The starting design is an 87-residue minibinder modelled against an SRPBCC family protein from Bradyrhizobium.

Target sequence: MADQSIVHDTFVIERTYPKVAAKVFAAFSETSRKRRWFAESPDHDVEHYSMDFEVGGQESALYRFKKGTPFASIALAYDGRFLDIVADHRIVTASTMTLGDRRISASLVTAELRPKNSRTLLVLTHQAVFFEGADGPKLREAGWRALLDRLEPVV

Starting binder sequence: LSRAYVKLPFIMFYLGLLGDDHEEEDQKEMHKVAKRAQRVTNVPQESLEEVQDKVLEAKAKGASRKELFRLAVKEMAELLEEVEKNQ

The binder's first helix lays Tyr5, Pro9, Phe10 and Phe13 against a largely hydrophobic target surface that includes Phe65, Phe71, Leu76 and Leu99. The following loop hydrogen-bonds to target Asp43, the second helix rests on target Pro70, and the third meets target Lys138 and Leu139. Every structure and every gain, loss or tie here is computed rather than measured. Each round mutates the best design so far, called the template.

Problem: Does F13M/L18T improve the predicted fit to the target?

Solution: No, predicted binding is about unchanged, and the template stays. Binder Met13 keeps the target's His44 and Phe65 but no longer reaches Leu76. In the binder loop, Thr18 gives up leucine's packing on target Phe65 and Phe71 while adding hydrogen bonds to Asp43. The polar gains may offset the lost packing.

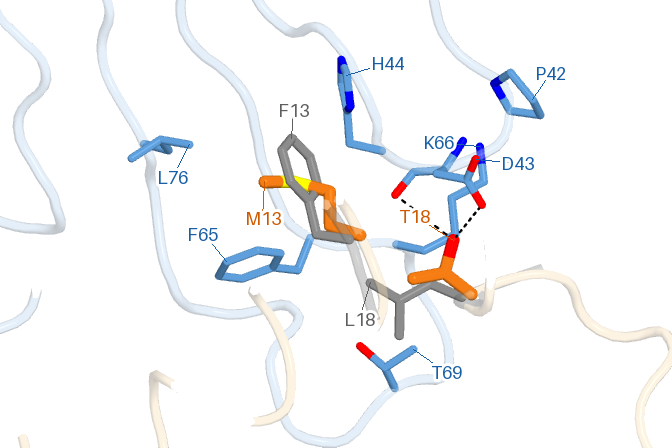
F13M/L18T near target Asp43, His44 and Phe65, with old side chains gray, new ones orange and target residues blue. In every panel, a dashed line is a polar contact in that particular model; the text goes by what most predictions agree on, which may be fewer bonds.

Problem: Does L15I/G16Y raise, lower or preserve predicted binding?

Solution: It lowers it sharply. Binder Leu15, ending the first helix, only grazes target Ala142, as Gly16 does Asp43. The mutant cannot be placed with confidence, so there are no new contacts to read. A bulky ring or a β-branched side chain may disturb the turn out of the helix.

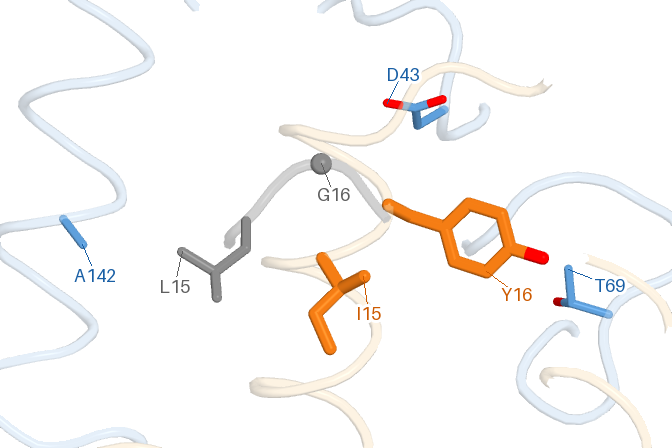
L15I/G16Y with target Asp43, Thr69 and Ala142.

Problem: How does V6T/P9A compare with the template in predicted affinity?

Solution: It outperforms the template and replaces it. In the binder's first helix, Thr6 loosens valine's contact with target Leu99, while Ala9 packs on Phe65 and Phe71 as proline did. Binder Arg3 gains a salt bridge to target Asp3, and binder Leu18 reaches target Thr69. Alanine may steady the helix by restoring the backbone NH that proline lacks, though neither mutation is tested alone.

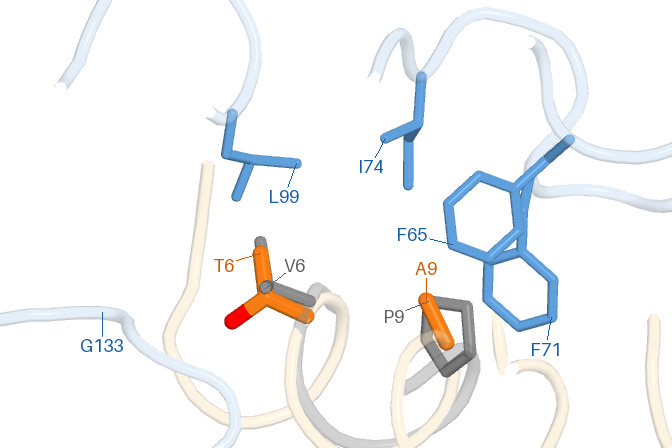
V6T/P9A with target Phe65, Phe71 and Leu99.

Problem: Would skipping Y5F/Y14S mean missing a better binder?

Solution: No, it is predicted to bind about the same, so it is set aside. Binder Phe5 loses the hydrogen bond to the target's Pro70 backbone but still packs on Phe71 and Ile74, suggesting that the ring matters more than the hydroxyl. Binder Ser14 lets go of target Asp135 and Gly143, keeps Leu139 and bonds to its backbone.

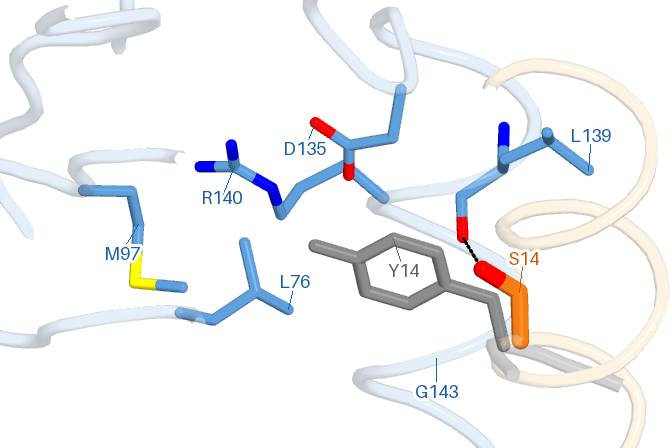
Y14S with target Asp135, Leu139 and Gly143.

Problem: Does L17K/Q45D help or hurt in the model?

Solution: It hurts, and the template stands. Lys17 in the binder loop packs on target Asp43, which leucine only brushed, but forms no salt bridge. In the third helix, Asp45 loses glutamine's contact with target Asp3, and binder Arg3 loses its salt bridge to that residue too. Repulsion between Asp45 and the target's Asp3 is a plausible cause.

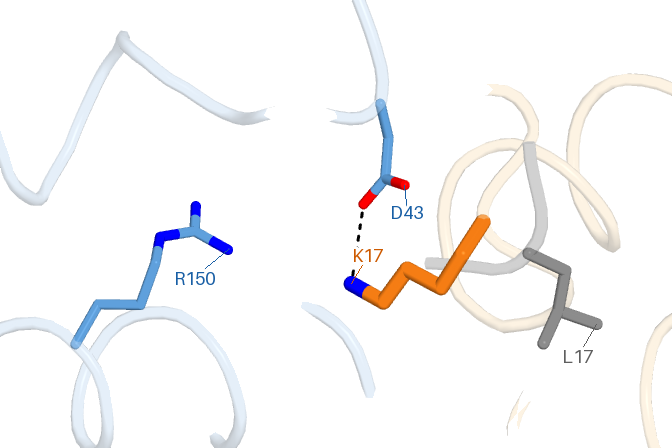
L17K with target Asp43 and Arg150.

Problem: If we make I11K/D20L, do we lose predicted affinity?

Solution: Yes, it falls steeply. Binder Lys11 trades isoleucine's packing on target Leu139 for a hydrogen bond to the Asp135 backbone. Binder Leu20 rests on target Gly68, where aspartate had skimmed Lys66. Elsewhere, binder Leu8 leaves target Phe71, and binder Arg3 comes near the like charge of target Arg102. A charge in place of a hydrophobic helix residue may unseat the helix, though Leu20 could share the blame.

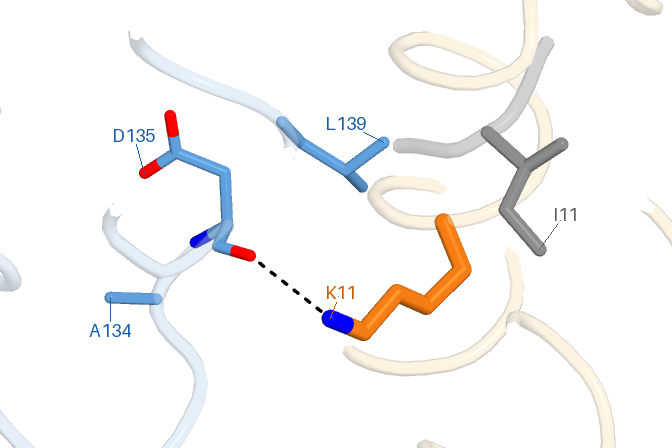
I11K with target Ala134, Asp135 and Leu139.

Problem: Does F13Y/D20G improve the predicted fit?

Solution: Yes, predicted binding improves, and this becomes the template. Binder Tyr13 retains phenylalanine's packing on target His44, Phe65 and Leu76, and adds contact with Asp43 and a hydrogen bond to His44. Tyrosine seems suited to a hydrophobic patch with a polar rim. Binder Gly20 makes no lasting target contact, but it removes a charge and may ease the loop's geometry, so either mutation could contribute.

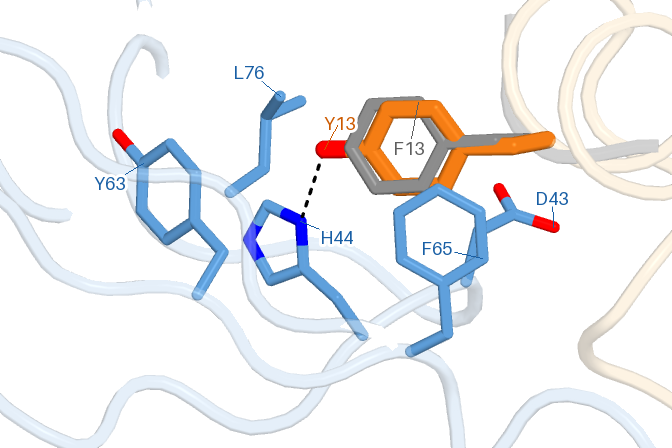
F13Y with target Asp43, His44, Phe65 and Leu76.

Problem: Does Y13M/Y14N raise, lower or preserve predicted binding?

Solution: It roughly preserves it, and the template stays. Binder Met13 loses target Asp43 and His44 but still covers Phe65 and Leu76. Binder Asn14 keeps the hydrogen bond to target Asp135 and the packing on Leu139, adding a bond to the latter's backbone. The link to His44 therefore looks dispensable, at least alongside Asn14.

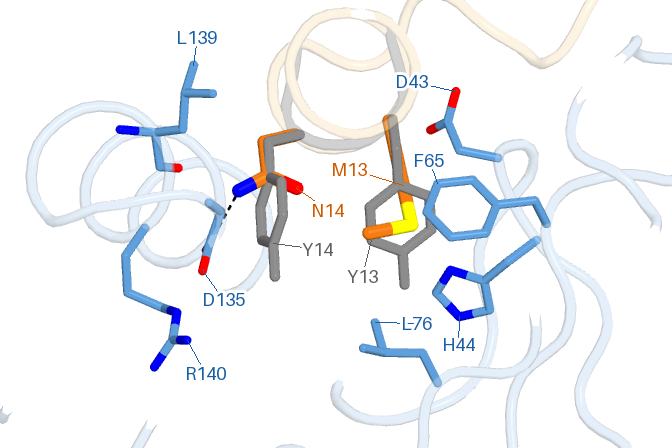
Y13M/Y14N with target His44, Phe65, Asp135 and Leu139.

Problem: How does Y14H/Q38E compare with the template in predicted affinity?

Solution: It matches the template closely and is not adopted. Binder His14, another ring that can hydrogen-bond, reproduces tyrosine's contacts with target Asp135 and Leu139 and also reaches Gly143. Position 38, in the binder's second helix, has no persistent target contact as either glutamine or glutamate.

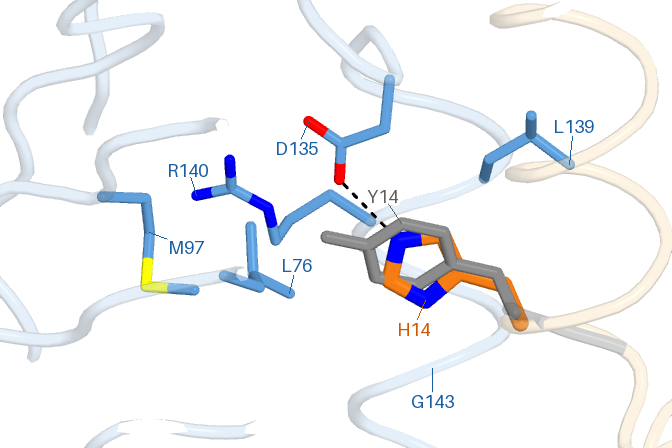
Y14H with target Asp135, Leu139 and Gly143.

Problem: Would skipping A9L/H31R mean missing a better binder?

Solution: No, its predicted binding is much the same. Binder Leu9 meets target Phe65 and Phe71 just as alanine does, so extra bulk brings no evident benefit. In the second helix, binder Arg31 holds on to target Pro70 but loses histidine's packing on Thr69 and its hydrogen bond to the Gly68 backbone. The template is retained.

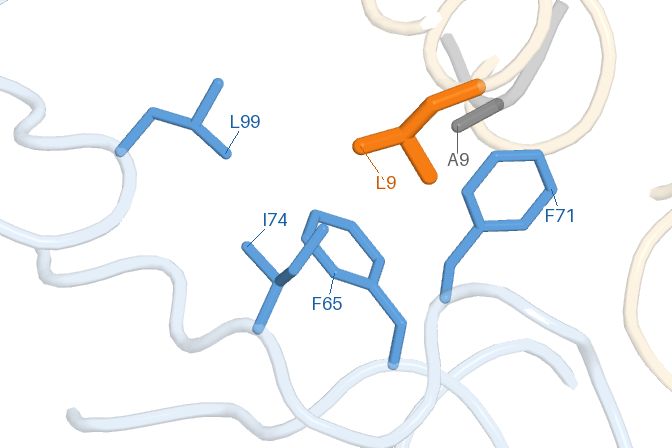
A9L with target Phe65 and Phe71.

Problem: Does R3K/Y14N help or hurt in the model?

Solution: Neither, so the template stands. Binder Lys3 preserves the salt bridge to target Glu132, suggesting that either positive side chain serves. Binder Asn14 packs on target Leu139 but this time loses Asp135 altogether, so that hydrogen bond appears optional.

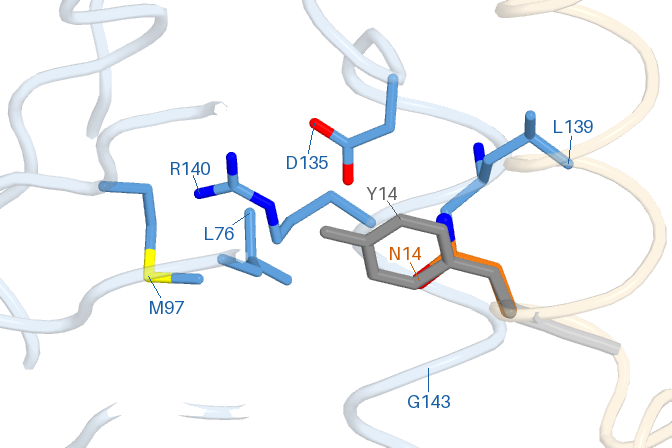
Y14N with target Asp135 and Leu139.

Problem: If we make K7Y/G16N, do we lose predicted affinity?

Solution: No, it is about kept, with no change of template. Binder Lys7 hardly meets target Asp135, and Tyr7 merely skims it and nearby Ala134 and Leu139. Binder Asn16 turns a glancing contact with target Asp43 into a hydrogen bond. The loop apparently does not require glycine here.

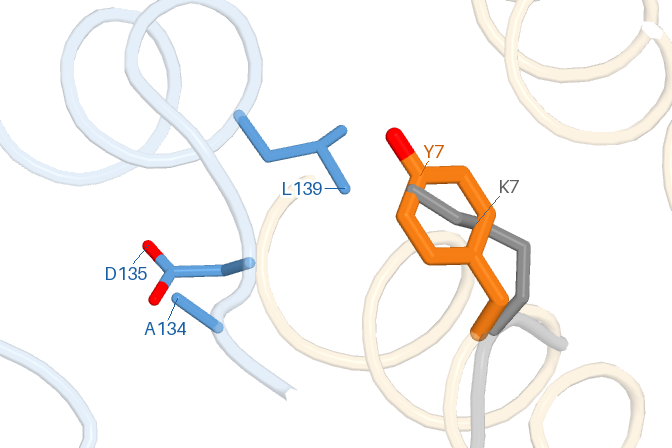
K7Y with target Ala134, Asp135 and Leu139.

Problem: Does I11V/Y13D improve the predicted fit?

Solution: No, predicted binding worsens. Binder position 11 only grazes target Leu139, before and after. Binder Asp13 still bonds to target His44 and touches Phe65, but it loses Leu76 and brings a negative charge close to Asp43. Repulsion and reduced hydrophobic cover are the likelier causes, although Val11 is not tested separately.

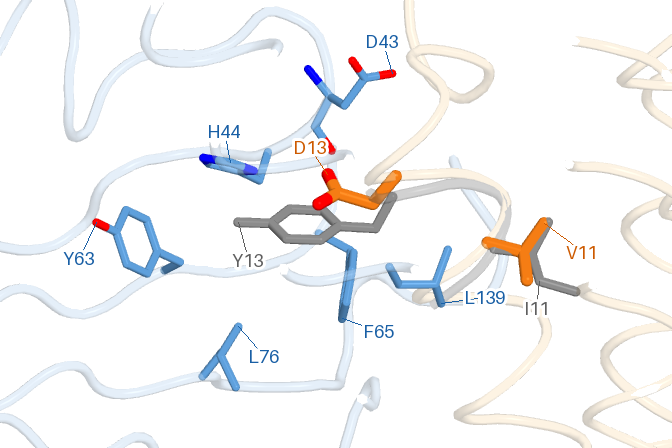
I11V/Y13D with target Asp43, His44, Phe65, Leu76 and Leu139.

Problem: Does L18R/G19K raise, lower or preserve predicted binding?

Solution: It lowers it greatly. Binder Arg18 forms a salt bridge with target Asp43 but abandons Phe65, Thr69 and Phe71. The backbone hydrogen bonds to Asp43 from binder positions 17, 18 and 19 all vanish, leaving Lys19 without a stable contact. Since the earlier Thr18 variant tolerated lost packing while keeping its own backbone bond, a disrupted loop shape may be the greater cost.

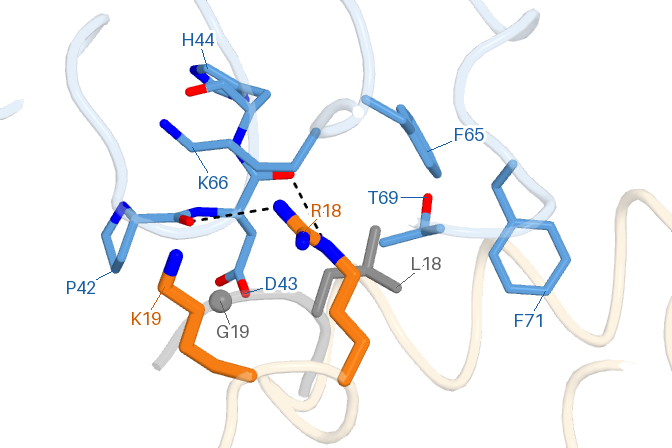
L18R/G19K with target Asp43, Phe65, Thr69 and Phe71.

Problem: How does F10Y/H31Y compare with the template in predicted affinity?

Solution: It comes out about level and is not adopted. Binder Tyr10 keeps target Leu99, Ala134 and Asp135, and exchanges packing on Phe65 for contact with Gly133 and a hydrogen bond to its backbone. Binder Tyr31 repeats histidine's contacts with target Gly68, Thr69 and Pro70. Both sites seem to accept a similar ring.

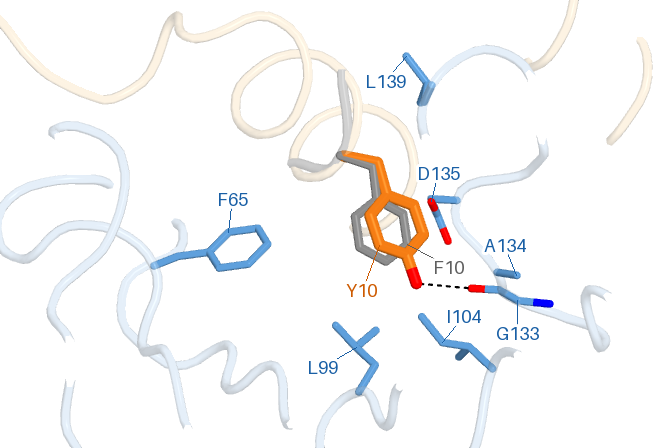
F10Y with target Phe65, Leu99, Gly133 and Asp135.

Problem: Would skipping F10L/L18K mean missing a better binder?

Solution: No, predicted binding declines sharply. Binder Leu10 keeps target Leu99, Ala134 and Asp135 but loses Phe65. Binder Lys18 leaves target Thr69 and Phe71 for His44, staying on Phe65 and now bonding to the Asp43 backbone. Binder Tyr13 loses its hydrogen bond to His44, and binder Leu17 its backbone bond to Asp43. As with arginine, a long positive side chain at 18 may dislodge the loop, though the smaller Leu10 could also matter.

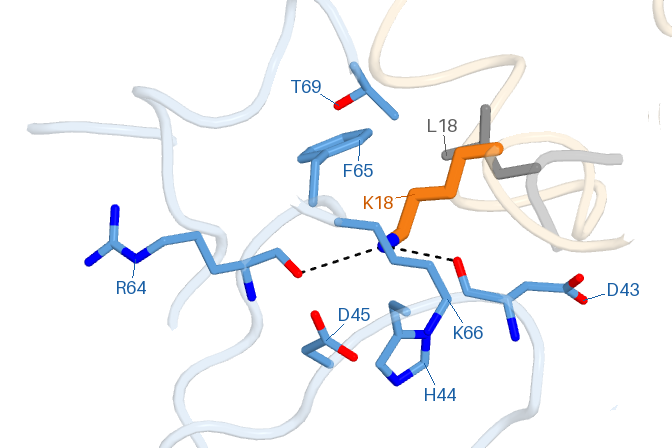
L18K with target Asp43, His44, Phe65 and Thr69.

The best design overall carries V6T/P9A/F13Y/D20G. It is predicted to bind far better than the starting design, with a confidently modelled interface.

Final binder sequence: LSRAYTKLAFIMYYLGLLGGDHEEEDQKEMHKVAKRAQRVTNVPQESLEEVQDKVLEAKAKGASRKELFRLAVKEMAELLEEVEKNQ

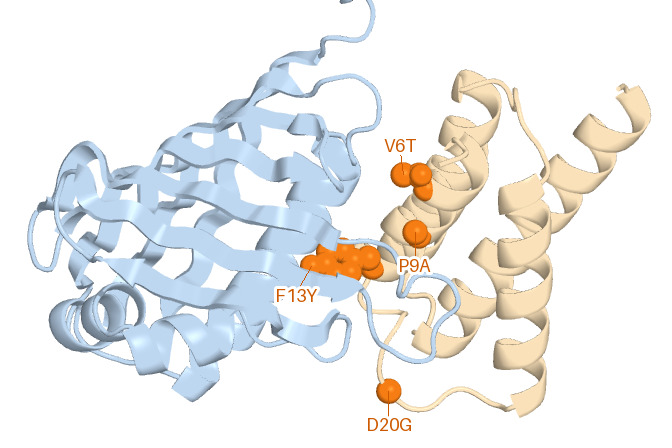
The final complex, with the target pale blue, the binder pale orange and side chains that differ from the start as orange spheres.

The predictions favor a binder helix that covers the target's hydrophobic surface around Phe65, Phe71, Leu76 and Leu99. Binder positions 5 and 10 accept phenylalanine or tyrosine, and position 9 takes alanine or leucine. Position 13 suits a large uncharged side chain, with tyrosine in the best design. Position 14 tolerates varied polar residues that touch target Leu139. Around the edges, the models retain a positive charge at binder position 3 for target Glu132, packing from binder Met30, His31 and Ala34 on target Pro70, and a salt bridge from binder Asp53 to target Lys138.

The predictions also favor a binder loop that offers its backbone to target Asp43, with leucine at 18 and glycines at 19 and 20. Though always tested in pairs, the mutations point away from long positive side chains at binder positions 18 and 19, lysine at 11, a bulky ring at 16, and aspartate at 13 or 45, where the target is already acidic.